# Mutating a minibinder against a ribbon-helix-helix domain-containing protein

Target, from Pseudomonadota: MCKLFIGANPALWQSVTRSMRIDGVVTSVRLESFFWYALEDIAARDRLTLSQLIGRLYNESLQAGHDLDNFASFLRVCCGRYLALQLDGSIPTDKDTAIASLDADSVLAREERRYAGSKVRHFGLAARH

Starting binder, 63 residues: GDDLTLEELVQAFLAFFMAAMRDNNDSDSDDSDSDDSDTEATLEAFAFYADAVLDAYNRRNGG

The two are predicted to dock like this:
Amino acid sequence: MCKLFIGANPALWQSVTRSMRIDGVVTSVRLESFFWYALEDIAARDRLTLSQLIGRLYNESLQAGHDLDNFASFLRVCCGRYLALQLDGSIPTDKDTAIASLDADSVLAREERRYAGSKVRHFGLAARH
Amino acid sequence: GDDLTLEELVQAFLAFFMAAMRDNNDSDSDDSDSDDSDTEATLEAFAFYADAVLDAYNRRNGG
Repeated sequence: MCKLFIGANPALWQSVTRSMRIDGVVTSVRLESFFWYALEDIAARDRLTLSQLIGRLYNESLQAGHDLDNFASFLRVCCGRYLALQLDGSIPTDKDTAIASLDADSVLAREERRYAGSKVRHFGLAARH
Repeated sequence: GDDLTLEELVQAFLAFFMAAMRDNNDSDSDDSDSDDSDTEATLEAFAFYADAVLDAYNRRNGG
């Protein structure tokens, strides 16, 4: 449970700041390296650049009422959700399947059944209706 | 950058969660800066999905 978690590659823990233009504004985001790898994995699946993905998630964060100081935390939640949904089978692990092509209602319904009673706010990759 | 497998990402994510939980306790959570309600909600969501990842990972690995 185990040696792998304790011995994780130190490079994955390094904070990396990336600057990108979102809606004409330069925005800087600081995340641990493995979160950047997860975000790049998500972006590649949907044939987006990293900046395009982050821009979409930024706009979702604003619509949910989050400020920029919490944006890195929002991104971490999105990454955690992505991993959880892949592990539980709601998102195929096949990298050729775009997340945007998934039936969002089916994914949300499965998530609700699995986590019924949770106080989790809406975060993550699922499109709103 | 090198591509990481799903298992490598999951393991790094879980290690981050366990370290974050330890640092949070050591820092005395009521003293740890301005704490707005949005930050608390984000921490709750993160813990929820971290627990979900741990549970799913254990099921896949027989434990």

The site is mostly helical. Binder helix 1 lies against target Phe34, Phe35 and Leu83, while helix 2 runs past target Val77, Arg81 and Tyr115. All structures and changes in binding here come from computation, not experiment.

Each variant is built on, and compared with, the best design so far, called the incumbent. Residues belong to the binder unless marked as the target's.

## The middle of the two helices

Does Asn25Asp/Asp26Ser/Tyr49Asp affect how the binder binds? It seems to: predicted binding weakens greatly. Asn25 and Asp26 have no steady partners, whereas Tyr49 rests on target Val77 and Gly80 and hydrogen-bonds to target Arg81 and Glu111. Losing the tyrosine is the likeliest cause, though the variant cannot be placed reliably enough to read new contacts.

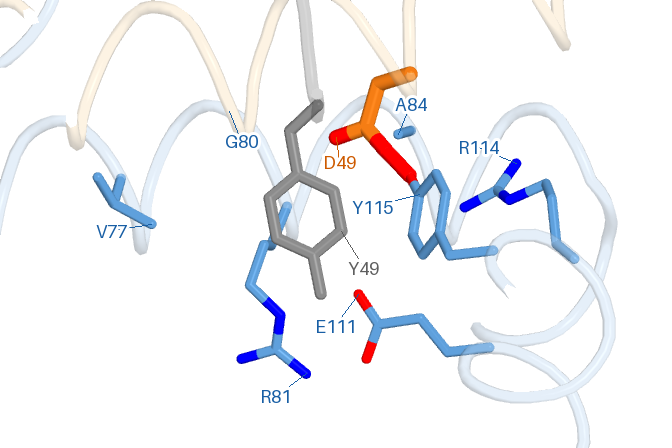
Tyr49Asp, with the old side chain gray, the new one orange, and target residues including Val77, Arg81 and Glu111 blue. Here and below, any dashes link polar atoms that lie close in one sampled model; the description keeps to bonds found in a majority of the models.

Is there any binding benefit from Val10Leu/Phe13Leu/Phe48Ala? None: it is a large predicted liability. Val10 ordinarily touches target Leu83 and Leu87, Phe13 meets target Phe34 and Phe35, and Phe48 covers target Tyr115 and Val120. The new arrangement is uncertain, but removing two rings plausibly costs hydrophobic packing on both helices.

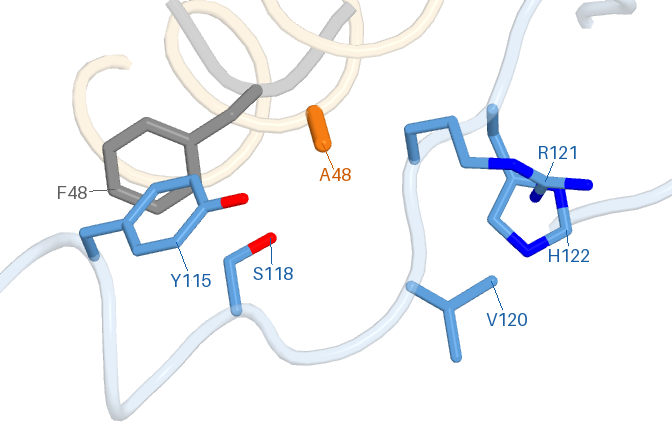
Phe48Ala beside target Tyr115, Ser118 and Val120.

Is Tyr49Asp alone a weaker or stronger partner for the target? Far weaker, the prediction says, with no dependable pose. This mutation is therefore enough to do the damage. Aspartate probably falls short of the surface the ring covers, and it brings negative charge toward target Glu111.

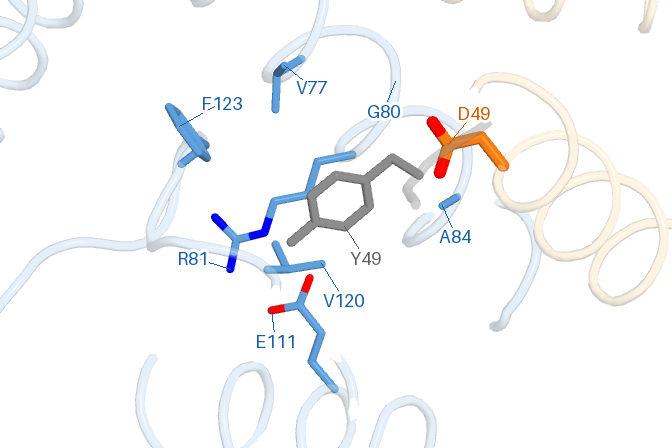
Tyr49Asp laid onto the incumbent's pose, near target Val77, Arg81 and Glu111.

Would Phe16Gln/Phe48Ala/Tyr49Phe improve, impair or maintain binding? It is expected to impair it severely. Phe16 gives up a ring that lies against target Glu32, Phe34, Phe35 and Arg76, Phe48 loses its ring too, and position 49 loses its hydrogen-bonding hydroxyl. No clear complex emerges, and these losses cannot be separated.

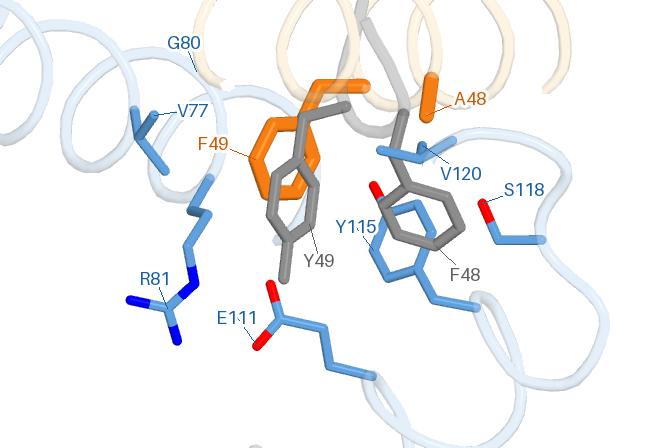
Tyr49Phe and Phe48Ala with target Arg81, Glu111 and Tyr115.

## Along helix 1

Does Leu6Phe/Leu14His/Glu44Phe change binding? Apparently so: computed binding drops steeply. In the incumbent, Leu6 contacts target Gln86, Leu14 grazes target Phe5, and Glu44 has no lasting partner. These sparse contacts do not explain the drop, and the variant's placement is unresolved.

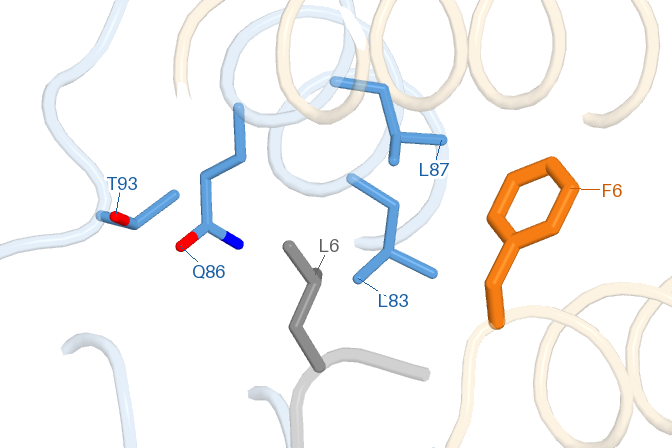
Leu6Phe overlaid on the incumbent's pose, near target Leu83, Gln86 and Leu87.

Is anything gained from Gln11Met/Phe13Ile/Phe48Val? No, a heavy loss is predicted. Gln11 lies against target Leu4 and Phe5, while both phenylalanines meet target aromatic rings. Smaller, beta-branched side chains may fill those spaces poorly, although no trustworthy pose shows it.

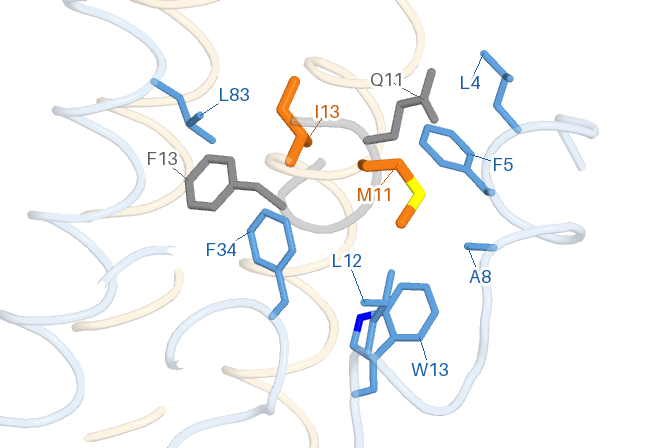
Phe13Ile and Gln11Met with target Leu4, Phe5, Phe34 and Leu83.

Does Ala15Lys/Asp38Ser/Leu54Met make a weaker or stronger partner? Much weaker, as modelled, and its position is uncertain. Ala15 tucks against target Phe5 and Trp13, where a long, charged lysine may fit badly. Asp38's hydrogen bonds to target His66 and Asn70 are also at stake, while Leu54 has no regular contact to lose.

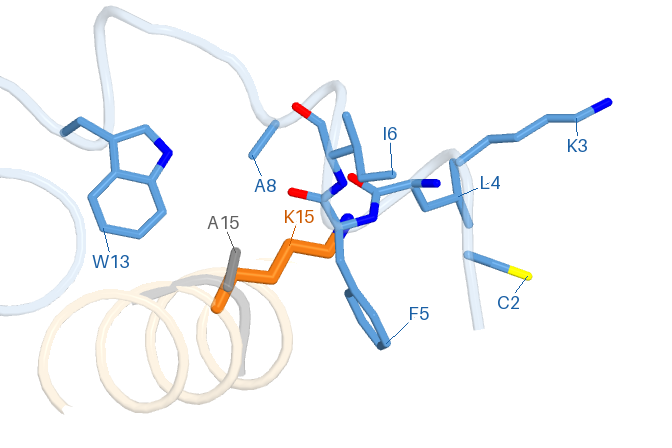
Ala15Lys laid onto the incumbent's pose, beside target Phe5 and Trp13.

Should Gln11Glu/Phe13Leu/Leu14Gln improve, impair or maintain binding? A large impairment is predicted, with no settled geometry. Positions 11 and 14, both beside target Phe5 in the incumbent, become more polar as position 13 loses its ring. Together they probably match this oily surface less well.

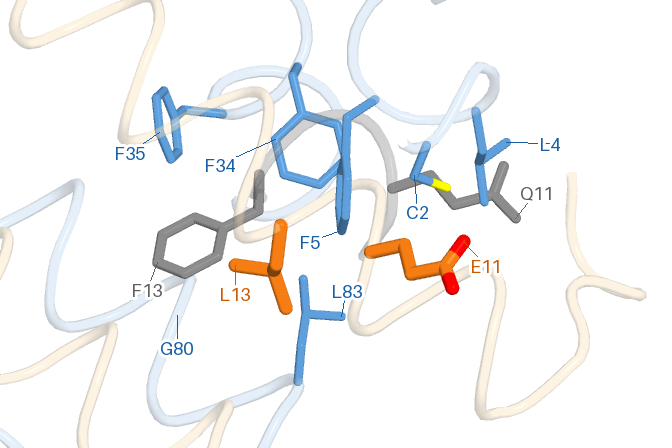
Phe13Leu and Gln11Glu with target Leu4, Phe5, Phe34 and Phe35.

Does Leu9Trp matter to binding? It seems to: modelled binding is far weaker. Leu9 fits among target Tyr37, Ala38 and Leu83. Tryptophan's contacts cannot be established, but since it is also hydrophobic, excess bulk is the natural inference.

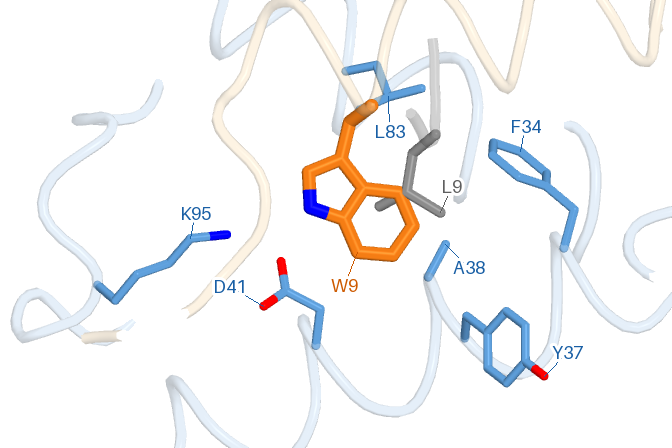
Leu9Trp among target Phe34, Tyr37, Ala38 and Leu83.

Does Leu6Gln/Phe13Tyr/Ala15Phe bring any benefit? None: it is a major computed liability. A polar group replaces the leucine beside target Gln86, a hydroxyl joins the ring near target Gly80 and Leu83, and a bulky ring replaces the methyl by target Trp13. Without a reliable structure, any of them could be responsible.

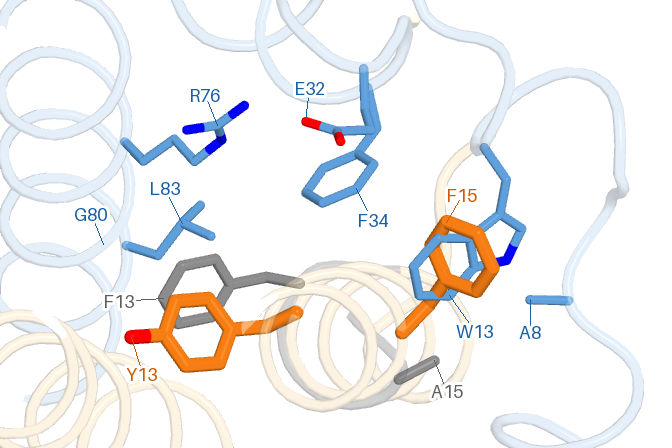
Phe13Tyr and Ala15Phe overlaid on the incumbent's pose, with target Trp13, Phe34 and Gly80.

Is Leu6Ala/Leu9Tyr/Ala41Gly a weaker or stronger partner? Far weaker by prediction, with no convincing fit. Tyrosine may crowd Leu9's niche by target Tyr37, as suspected for tryptophan. However, alanine also shortens the side chain facing target Gln86, and glycine could loosen helix 2.

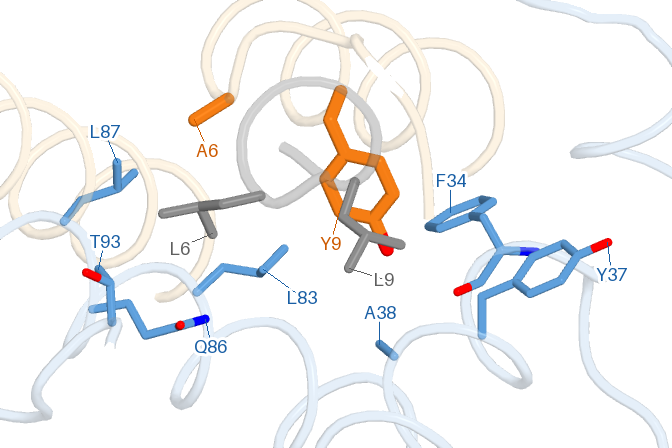
Leu9Tyr and Leu6Ala laid onto the incumbent's pose, near target Tyr37, Leu83 and Gln86.

## Helix 2 and the surface around target Gly80

Will Ala52Met improve, impair or maintain binding? It is expected to impair it, though less drastically than the preceding variants. Ala52 sits against target Tyr115, where a longer side chain may lack room in this pose. Where methionine goes is unclear.

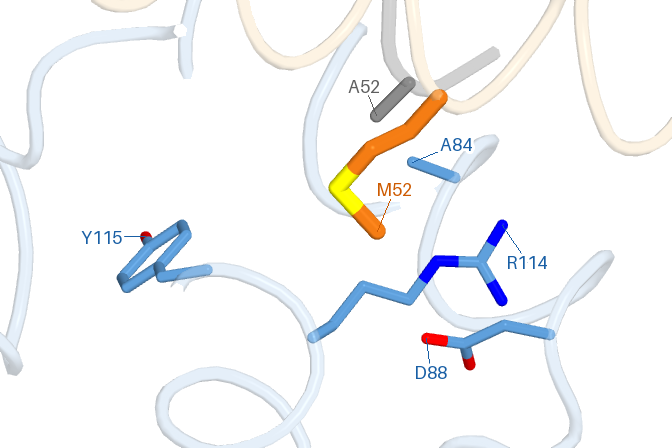
Ala52Met with target Ala84, Asp88, Arg114 and Tyr115.

Does Leu6Glu/Asp36His/Tyr49Leu alter binding? It appears to: predicted binding falls sharply, leaving the pose undetermined. Replacing Asp36 could ease repulsion from target Asp67. Any such relief is presumably outweighed by losing Tyr49's ring and hydrogen bonds, by charging position 6, or both.

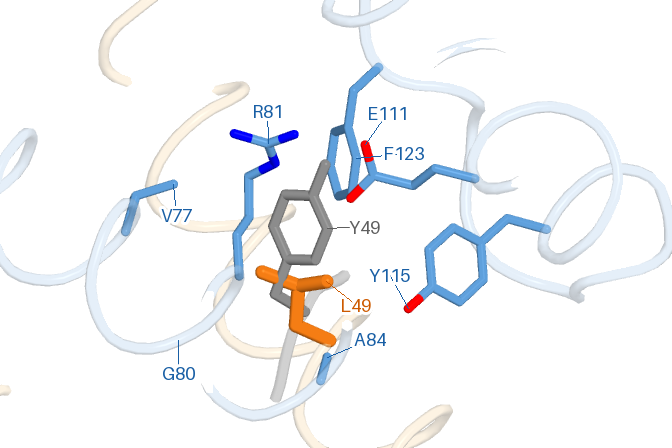
Tyr49Leu beside target Val77, Gly80, Arg81 and Glu111.

Is there a benefit from Phe13Val alone? No, the computed penalty is large. Phe13 spans target Phe34, Phe35, Gly80 and Leu83, and valine is probably too short to bridge them. The variant has no well-defined placement, and the starting design remains the incumbent.

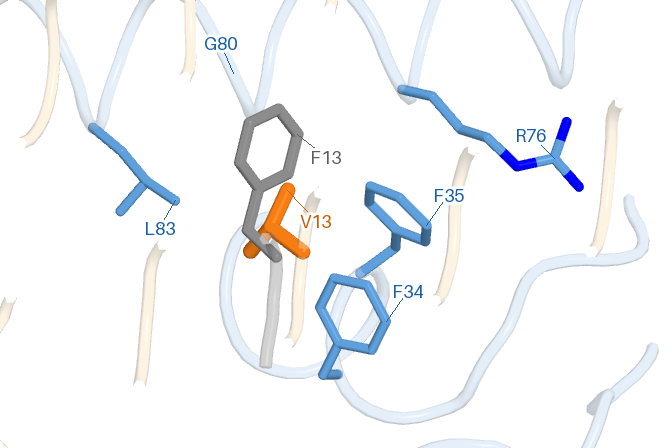
Phe13Val overlaid on the incumbent's pose, among target Phe34, Phe35, Gly80 and Leu83.

## The N-terminal loop and the helix flanks

Is Asp2Pro a weaker or stronger partner? Stronger, according to the prediction. Aspartate only brushes target Tyr37, whereas proline settles against it. Proline's nonpolar ring suits an aromatic face and may also steady the loop. This variant becomes the incumbent.

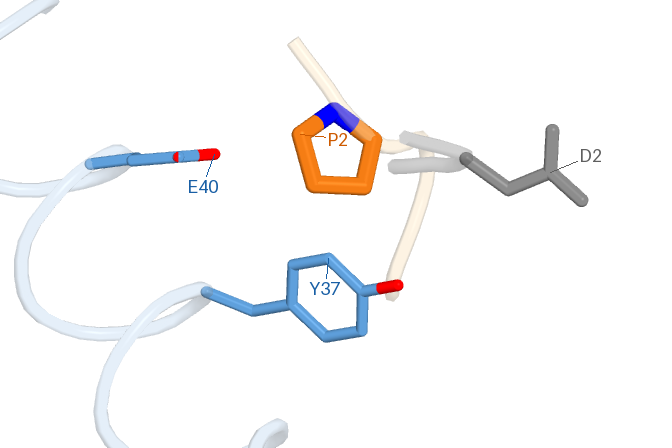
Asp2Pro beside target Tyr37 and Glu40.

With Pro2 in place, does Ala52Met improve, impair or maintain binding? Again it is predicted to impair it. Position 52 trades target Tyr115 for target Ala84, and the binder shifts. Leu6 reaches target Leu87, Phe17 reaches target Phe123, and Asp36 escapes target Asp67. But Asp38 loses its hydrogen bonds to target His66 and Asn70, which may outweigh those gains. The mutation is not kept.

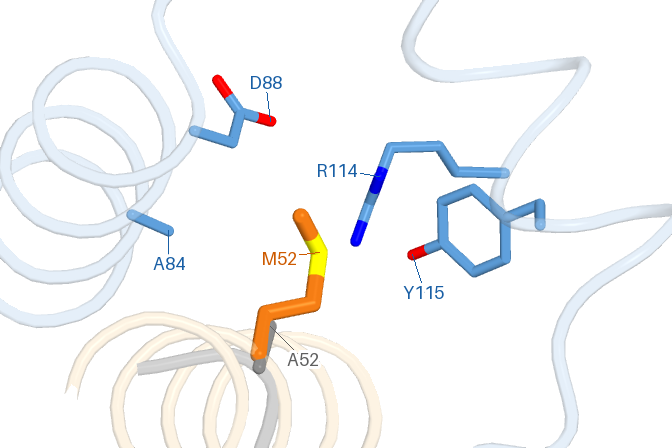
Ala52Met near target Ala84, Asp88, Arg114 and Tyr115.

Does Phe16Tyr/Phe46Leu/Ala52Met affect binding? It seems to: predicted binding improves. Tyr16 keeps the old ring's partners, adds target Trp13 and hydrogen-bonds to target Arg76. Leu46 releases that arginine but stays on target Val77. Met52 now lies along target Ala84, Leu85, Asp88 and Arg114 instead of alanine's partner, target Tyr115.

The pose shifts as well. Leu6 gains target Leu83 and Leu87, Leu9 exchanges target Ala38 for target Phe34, and Phe13 leaves target Phe34 and Phe35. Since methionine alone is unfavorable, its companions may either make room for it or offset its cost. All three mutations carry forward.

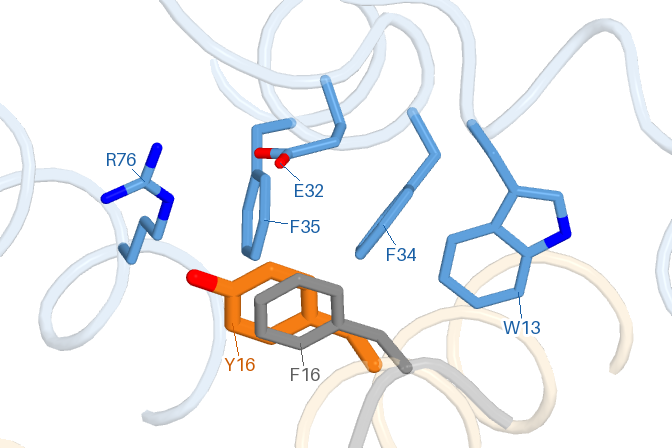
Phe16Tyr with target Trp13, Glu32, Phe34, Phe35 and Arg76.

Is there any benefit from Gly1Ser/Val10Ala/Asn24Phe? Yes, a predicted benefit. Ser1 rests on target Tyr37, where glycine has no steady contact. Position 10 still only skims target Leu83 and Leu87, and position 24 still lacks a partner. Elsewhere, Phe13 regains target Phe35 but loses target Leu83, and Leu43 picks up target Leu125. No single mutation can take the credit, and all three are kept.

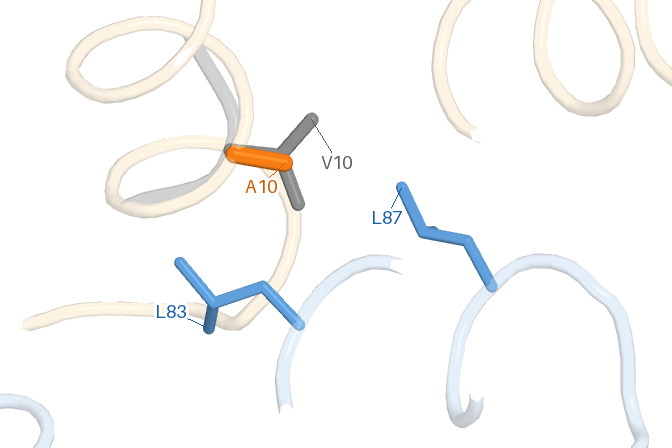
Val10Ala beside target Leu83 and Leu87.

## The whole interface

The best design carries Gly1Ser/Asp2Pro/Val10Ala/Phe16Tyr/Asn24Phe/Phe46Leu/Ala52Met and is predicted to bind far better than the start, through a confidently modelled interface.

Final sequence: SPDLTLEELAQAFLAYFMAAMRDFNDSDSDDSDSDDSDTEATLEALAFYADMVLDAYNRRNGG

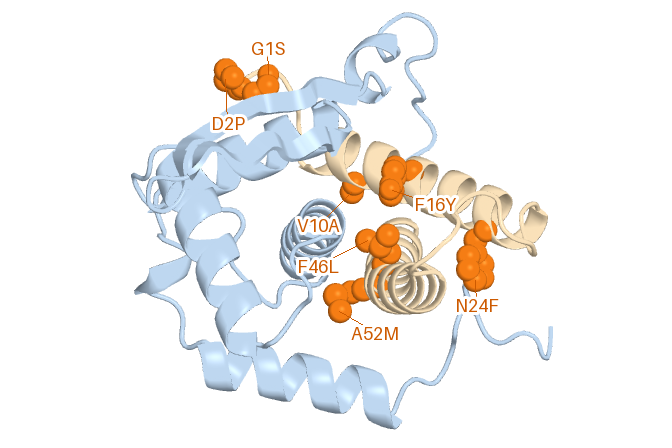
The final complex, with the target pale blue, the binder pale orange, and side chains that differ from the start as orange spheres.

The predictions favor an aromatic center: Phe13 against target Phe35 and Gly80, and Tyr49 against target Gly80 and Ala84 with a hydrogen bond to target Arg81. Beside these they favor a medium-sized hydrophobic residue, Leu9, between target Phe34 and Leu83, and proline over aspartate at position 2, near target Tyr37. Support for Tyr16 bonding to target Arg76, Phe48 on target Tyr115, a nonpolar Leu6 and a small Ala15 is less direct, because it comes only from combined mutations.

The changes to avoid are shrinking Phe13 to valine, putting an acid at position 49 and enlarging Leu9 to a bulky aromatic. Methionine at position 52 is disfavored alone, and appears in an improved variant only alongside Tyr16 and Leu46.